# Fitting a minibinder to the loops of phytanoyl-CoA dioxygenase

An arginine reaches out from a loop of our target, a phytanoyl-CoA dioxygenase from Bacteroidota. It offers a charged tip for salt bridges and a long hydrocarbon stem for packing, and the starting 63-residue minibinder uses both.

Target sequence: MRNVFKNPIQQKEFEEKGYVVLDFLNPSEVDTLQQLYNQLNAQPKERGFSTSNMSMDANYRKKVSDGITETFKNAVALHLENFKLFFGIFTSKQANQSESICSIHQDPTYVDESKYQGITLWVPLIDTNATNGALEVIDGSHKLNDGPRSTLPKFPYNELSPYLIENYFKRLDIKAGQAYIGSSKVFHWSPSNFSNTERVAALAWLAEEESQMRCYYQDFRNPGATMEVFELEPDYYIETPLFSRPDEARAKKIGEVPYYFDPQNEESVTTILGEAHKKMKLSV

Starting binder: SWEEFFLTDKEVDEVVIKLLDMLDKRIEKVGGDAFIDEEVMELRNLLFQLDYGSPAMAKKILK

Backbone model:
């Protein structure tokens, strides 16, 4: 696998933490995306947390993706080693909504992770903080689970969530136009937006330039089953929702792989992450 | 409390199974129009909410 970041200090940080936060868009580029969001404005308003790919309007989904990926491409080329953008979406947390939580998860597997790296790029359009649902992550959590993840993922450590939030998650106070750039394997979530302002962010998926987009699908009703693997065109997720079995008329099934996840409990998590935590802990 | 906003594994399984069964029935009913069907899209969006969004919505579905 190649380096993700051109800057070797950032590459080392990425390998240790699973992500990097860096200055990414200038204010004019942020304003471009904010204007695009406001002008198009077709996301489901009844949901506290929503994404542009929830919209029934295919033209909206395509305009959003094209606008985000075009705006991001120069900054991606500046910071990353020959990575490509697959698609882009707006994510939104409505103002003053307890139902605007984005629950703990890893991102779905969308490339062959034996060869390539799935990267999530997340850029808020306003400053984020404790009040408006800033992103939270666990440093080093990209090392906790290497199992393939369905596009309908069940977070396999869901019952550890209170323990993880209490002991390991940290808030990233990412400013407007800064980017979170992280492995799809990083554990992340965001609490509710209790501020008076809608919190909008632009998100894109990336992988190595030569990679093929895939979907890994598991029918959750058949536990212990294999996962079906499909090859996808990059625009597949612009045209269809993420969370169903791909239509074989529009996607090529290429095989099946075992479903598995690395077993974890409070002790094993503490053993793995405690070493990374010890390196950051100050004596008192 | 953080615990009030998170589903147990059993609750997640129960909701996902219910939504997938509803989705399969709707796809069978509408056939080739499933790709553009509003109820199919809504059921897929509810499945999204379980995995990335609002646990409170999932608890309402369990009722």
């Amino acid at each position: 696998m190649r380096n993700v970041f051109k800057n070797p200090i950032q590459q080392k940080e990425f390998e240790e933490k699973g992500y990097v936060v860096l200055d990414f868009l200038n204010p004019s580029e942020v304003d471009t995306l904010q204007q695009l969001y406001n002008q198009l404005n077709a996301q489901p308003k009844e949901r506290g947390f929503s994404t542009s790919n929830m919209s029934m309007d295919a033209n909206y989904r395509k305009k959003v993706s094209d606008g985000i990926t075009e705006t991001f491409k120069n900054a991606v080329a500046l910071h990353l080693e020959n990575f490509k953008l697959f698609f882009g979406i707006f994510t939104s947390k409505q103002a003053n909504q307890s139902e605007s939580i984005c629950s703990i998860h890893q991102d779905p597997t969308y490339v062959d992770e034996s060869k390539y790296q799935g990267i999530t790029l997340w850029v808020p359009l306003i400053d984020t903080n404790a009040t408006n649902g800033a992103l939270e992550v666990i440093d080093g959590s990209h090392k906790l689970n290497d199992g393939p993840r369905s596009t309908l993922p069940k977070f396999p450590y869901n019952e550890l969530s209170p323990y993880l939030i209490e002991n390991y998650f940290k808030r990233l106070d990412i400013k407007a136009g800064q980017a979170y750039i992280g492995s799809s394997k990083v554990f992340h979530w965001s609490p509710s937006n209790f501020s008076n302002t809608e919190r909008v962010a632009a998100l894109a998926w990336l992988a190595e330039e030569e990679s093929q987009m895939r979907c890994y699908y598991q029918d959750f009703r058949n536990p212990g089953a294999t996962m079906e693997v499909f090859e996808l065109e990059p625009d597949y997720y612009i045209e269809t929702p993420l969370f169903s079995r791909p239509d074989e008329a529009r996607a090529k099934k290429i095989g099946e792989v075992p479903y598995y996840f690395d077993p974890q409990n409070e002790e094993s998590v503490t053993t793995i992450l405690g070493e990374a935590h010890k390196k950051m802990k100050l004596s008192v | 409390s953080w615990e009030e906003f998170f589903l147990t594994d059993k609750e997640v399984d129960e909701v996902v199974i219910k939504l997938l069964d509803m989705l399969d029935k709707r796809i069978e009913k509408v056939g080739g129009d499933a790709f553009i069907d509003e109820e199919v899209m809504e059921l897929r969006n509810l499945l999204f909410q379980l995995d990335y969004g609002s646990p409170a919505m999932a608890k309402k579905i369990l009722k």

The structures and binding effects described here may be plausible, but all are computed rather than measured. Each round compares a variant with the template, the best design so far.

## Along the two contact helices

Problem: Binder Leu20 lies against target Leu152, Phe220 and Arg221, the arginine above, which also hydrogen-bonds to its backbone. What happens to affinity when we edit leucine 20 to valine?

Solution: Predicted affinity falls, so leucine stays. The variant cannot be placed reliably on the target, but valine may be too short to reach this loop.

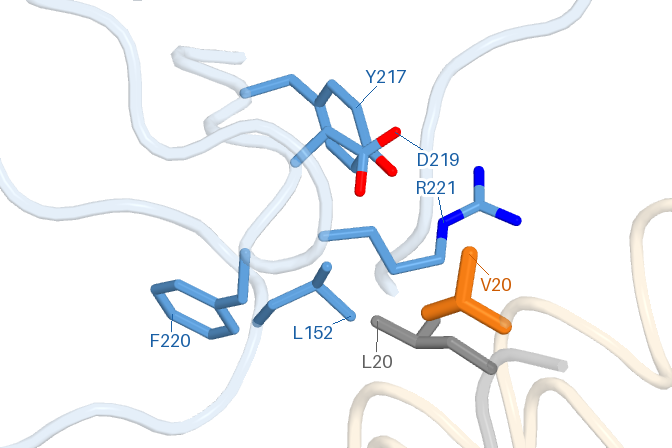
Leucine 20 to valine, with the old side chain gray, the new one orange, and target residues including Leu152, Phe220 and Arg221 blue. Throughout, dashed lines are the polar contacts of just the one model drawn; some don't hold up in repeat predictions, and the text doesn't count them.

Problem: Binder Gln49 rests on target Arg47 and hydrogen-bonds to the backbone of target Phe49. If we change glutamine 49 to alanine, does the binder hold on any differently?

Solution: Not really; the prediction is much as before, and the template stands. Alanine only grazes Arg47, which suggests that the glutamine's contacts add little.

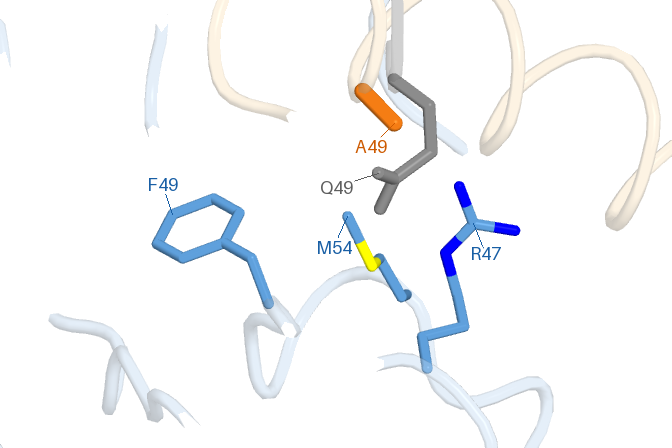
Glutamine 49 to alanine, beside target Arg47, Phe49 and Met54.

Problem: Binder Asp51 touches target Pro153, and the backbone of binder Gly53 hydrogen-bonds to target Ser103. Suppose we change aspartate 51 to threonine and glycine 53 to tyrosine. Would this be a poorer binder?

Solution: No, it is predicted to be about as good, and neither edit is kept. Threonine makes scant contact, while tyrosine meets target Arg47 and Phe49 and bonds to the latter's backbone. Gains and losses may cancel.

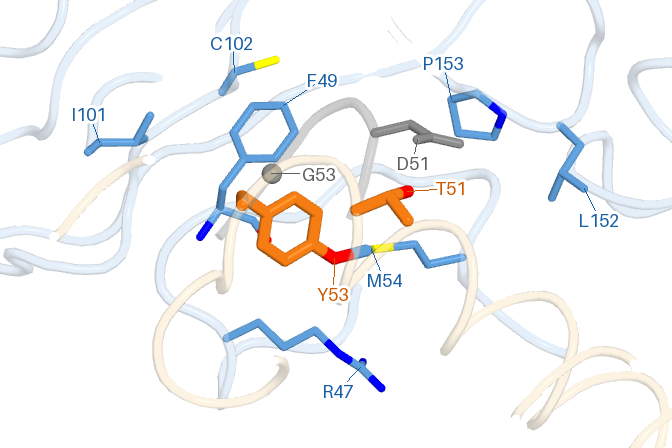
Aspartate 51 to threonine and glycine 53 to tyrosine, near target Arg47, Phe49 and Pro153.

## Around the loops and helix ends

Problem: Binder Asp9 sits against the like-charged target Glu159, linked by a backbone hydrogen bond, and binder Ser54 touches target Glu99. What happens to affinity when we edit aspartate 9 to asparagine and serine 54 to asparagine?

Solution: Computed affinity holds steady, and the template is unchanged. Asn9 sheds the repulsion and hydrogen-bonds to target Pro156, Asn158 and Glu159. Possibly offsetting this, Asn54 makes little contact, binder Leu7 loses its bond to Asn158, and binder Lys60 loses its salt bridge to Glu99.

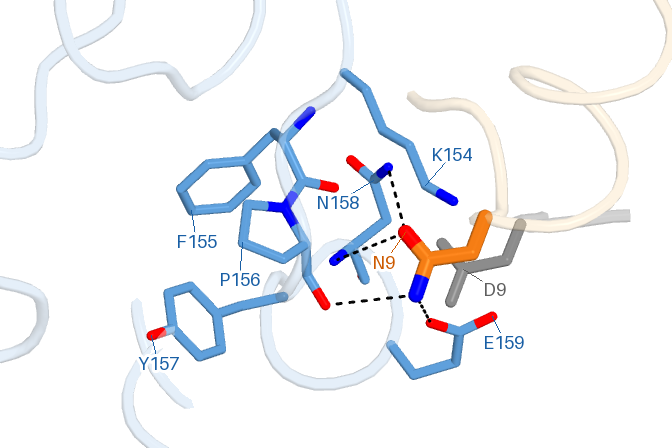
Aspartate 9 to asparagine, with target Pro156, Asn158 and Glu159.

Problem: Binder Asp9 still faces target Glu159. If we swap aspartate 9 to asparagine alone, does the binder hold on any differently?

Solution: Not in the model, so aspartate stays. The same hydrogen bonds form, and binder Leu7 again lets go of target Asn158. This looks like an even trade.

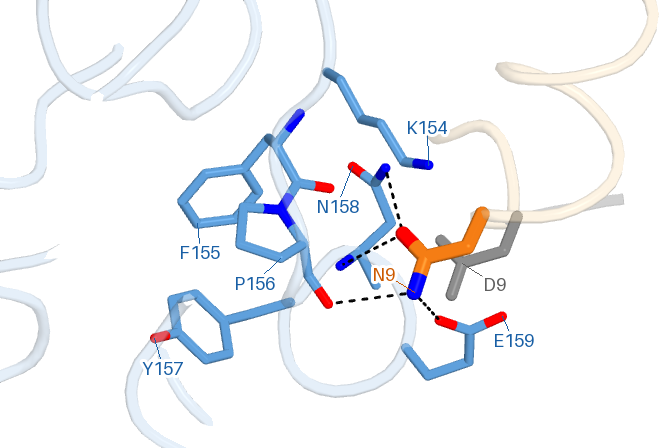
Aspartate 9 to asparagine alone, beside the target stretch from Lys154 to Glu159.

Problem: Binder Ile36, in a loop, only brushes target Met56. Suppose we shorten isoleucine 36 to valine. Would binding be poorer?

Solution: No, it is expected to be about the same, and the edit is left behind. Valine also just brushes Met56, so there is probably little to lose.

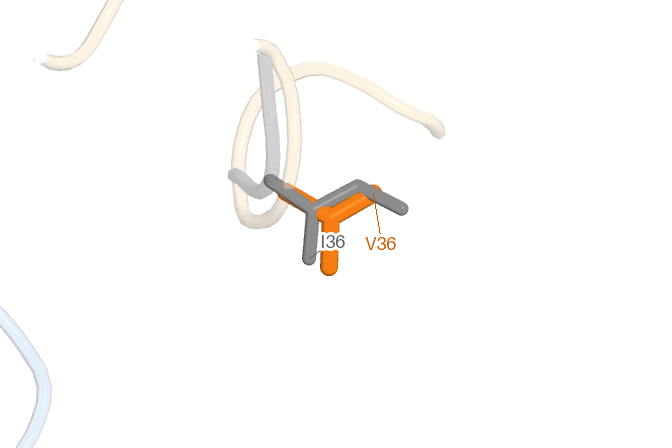
Isoleucine 36 to valine, with no target residue near enough to draw.

Problem: Next door, binder Phe35 leans on target Thr240 and Arg250. What happens to affinity when we edit phenylalanine 35 to methionine?

Solution: Predicted affinity stays level, and the template stands. Methionine settles on target Pro241 instead, suggesting that the ring is dispensable.

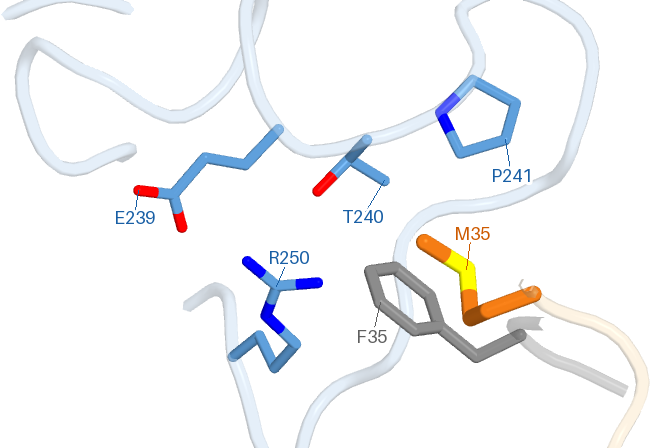
Phenylalanine 35 to methionine, near target Thr240, Pro241 and Arg250.

## The hydrophobic patches and their charged neighbours

Problem: Binder Phe48, on the second helix, nestles among target Phe49, Thr51, Met54 and Phe243. If we swap phenylalanine 48 to tryptophan, does the grip change?

Solution: Not really; modelled binding is similar, so phenylalanine stays. Tryptophan meets the same residues, and this mostly hydrophobic patch seems to accept a larger ring without rewarding it.

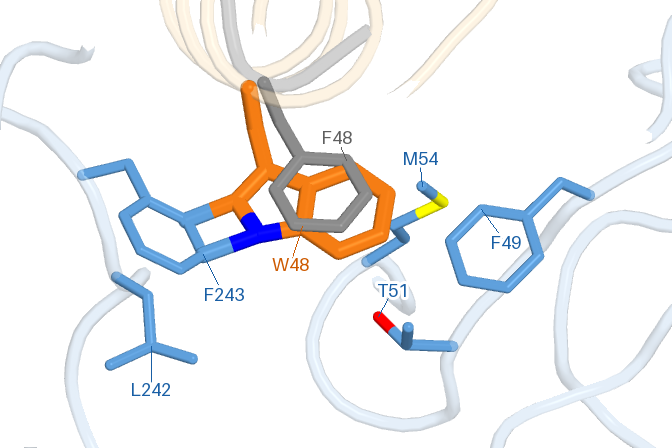
Phenylalanine 48 to tryptophan, among target Phe49, Thr51, Met54 and Phe243.

Problem: Binder Leu20 still contacts target Leu152, Phe220 and Arg221. Suppose we change leucine 20 to histidine. Would this be a poorer binder?

Solution: Yes, it is predicted to be poorer, and the edit is dropped. No trustworthy bound structure emerges, but a rigid ring may fit badly where leucine can bend.

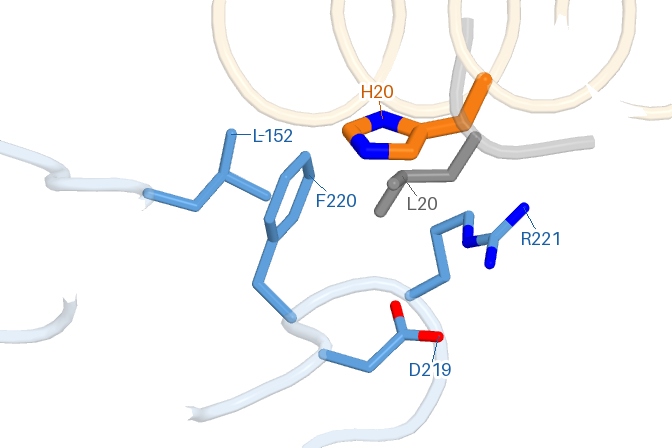
Leucine 20 to histidine, beside target Leu152, Phe220 and Arg221.

Problem: Binder Asp24 forms a salt bridge with target Arg221, while binder Ser54 touches target Glu99. What happens to affinity when we edit aspartate 24 to alanine and serine 54 to glutamine?

Solution: Computed affinity drops, and neither edit is kept. The new contacts are too uncertain to read. Losing the salt bridge is a plausible cause, though this round cannot separate the edits.

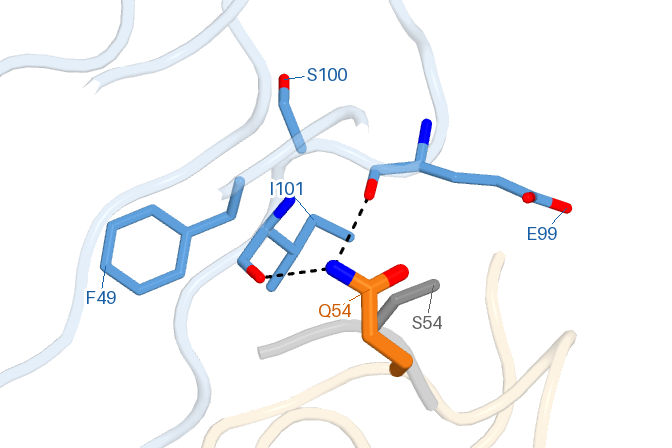
Serine 54 to glutamine, near target Phe49, Glu99 and Ile101.

Problem: Binder Asp24 remains paired with target Arg221. If we swap aspartate 24 to glutamate, does the binder hold on any differently?

Solution: Yes, it is predicted to lose hold, so aspartate stays. There is no dependable structure to inspect. Glutamate keeps the charge but adds a carbon, so the acid's placement probably matters.

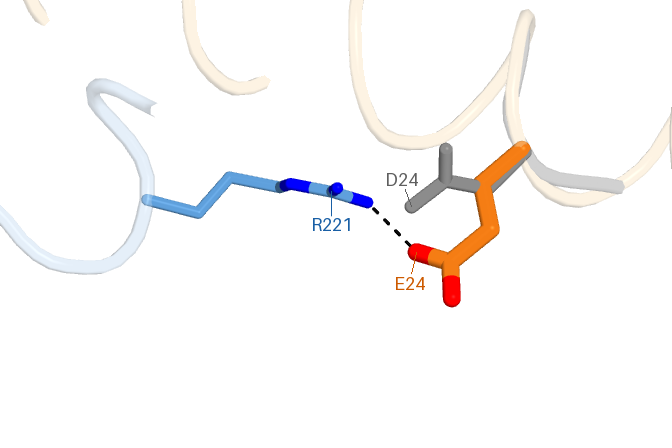
Aspartate 24 to glutamate, with target Arg221.

Problem: Binder Val12, on the first helix, skims target Lys154 and Asn158. Suppose we change valine 12 to glutamine. Would binding suffer?

Solution: No, it is modelled as about equal, and the template stands. Glutamine hydrogen-bonds to Asn158, perhaps only replacing bonds that both would otherwise make with water.

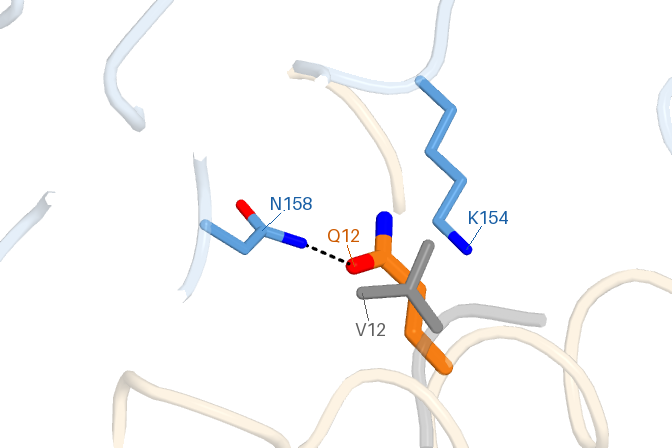
Valine 12 to glutamine, beside target Lys154 and Asn158.

Problem: Binder Asp51, on the second helix, rests against target Pro153. What happens to affinity when we edit aspartate 51 to phenylalanine?

Solution: Predicted affinity rises sharply, and this variant becomes the template. The ring contacts target Leu152, Pro153, Phe220 and Phe243, while its backbone hydrogen-bonds to target Ser103. The likely reason is that a charge, costly to strip of water, gives way to a ring that covers a hydrophobic patch. The earlier threonine is presumably too small to do this.

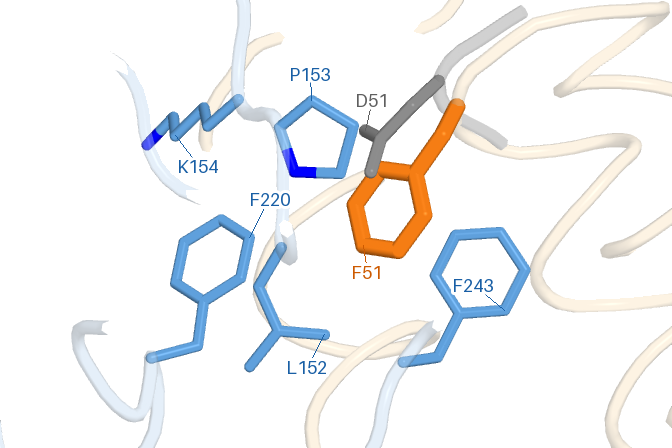
Aspartate 51 to phenylalanine, among target Leu152, Pro153, Phe220 and Phe243.

Problem: In this template, binder Leu20 touches target Leu152 and Arg221 and keeps its backbone bond to the arginine. If we swap leucine 20 to glutamine, does the binder hold on any differently?

Solution: Yes, it is predicted to hold on better, and the edit joins the template. Glutamine lies along target Leu152, Phe220 and Arg221, adding hydrogen bonds to target Tyr217 and the backbones of Gln218 and Phe220. A slender, flexible chain with a polar tip may fit where valine and histidine do not, although those were tried without binder Phe51.

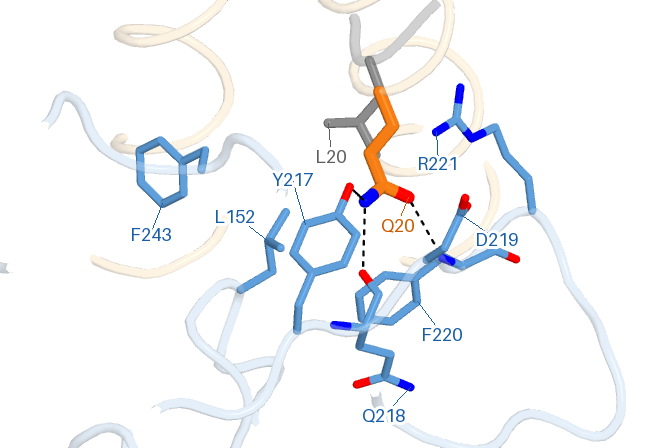
Leucine 20 to glutamine, with target Leu152, Tyr217, Gln218, Phe220 and Arg221.

## The rim of the interface

Problem: Binder Leu23, on the first helix, hardly reaches target Ser244. Suppose we change leucine 23 to glutamate. Would this be a poorer binder?

Solution: Yes, the prediction is poorer, so leucine stays. Glutamate hydrogen-bonds to Ser244, but binder Gln20 loses its packing against target Leu152. The new bond may not repay that loss or the cost of partly burying a charge.

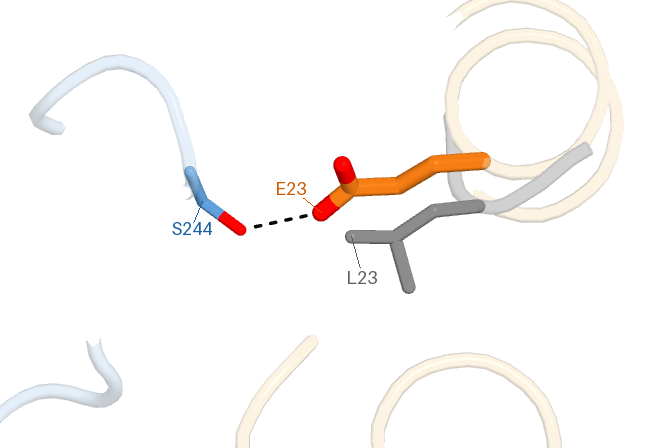
Leucine 23 to glutamate, beside target Ser244.

Problem: In the binder's loops, Phe5 lies on target Ile101, and Phe35 now only grazes target Met56. What happens to affinity when we edit phenylalanine 5 to histidine and phenylalanine 35 to aspartate?

Solution: Computed affinity rises, and both edits are kept. His5 hydrogen-bonds to the side chain and backbone of target Ser98 and touches target Glu99 and Ile101. Binder Glu4 also bonds to Ser98, while Asp35 stays at the fringe. A polar ring may suit this partly polar loop, but neither edit is tested alone, so the credit belongs to the pair.

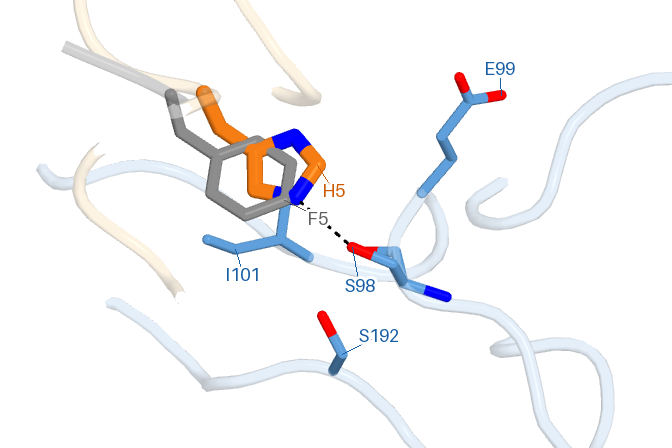
Phenylalanine 5 to histidine, near target Ser98, Glu99 and Ile101.

## The whole interface

The best design overall carries phenylalanine 5 to histidine, leucine 20 to glutamine, phenylalanine 35 to aspartate and aspartate 51 to phenylalanine. It is predicted to bind far better than the start, and its interface is modelled with confidence.

Final binder: SWEEHFLTDKEVDEVVIKLQDMLDKRIEKVGGDADIDEEVMELRNLLFQLFYGSPAMAKKILK

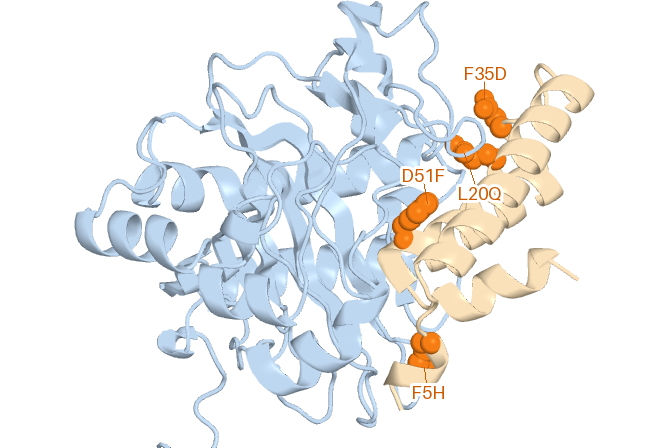
The final complex, with the target pale blue, the binder pale orange and the side chains that differ from the start as orange spheres.

The predictions most strongly favor a large hydrophobic side chain at binder position 51, against target Leu152 and Pro153. Beside it, position 48 covers target Phe49, Met54 and Phe243 about equally well with phenylalanine or tryptophan. At the target's Arg221 loop, they favor glutamine at binder position 20, which both packs and hydrogen-bonds, and aspartate at 24 for the salt bridge. In the binder's loops, histidine at 5 and aspartate at 35 are favored as a pair.

They argue against valine or histidine at binder position 20, glutamate at 23 or 24, and alanine at 24 combined with glutamine at 54. Extra hydrogen bonds from positions 9 and 12 bring no clear predicted gain. This target appears to reward a new contact when the side chain's length, shape and polarity all suit the surface it meets.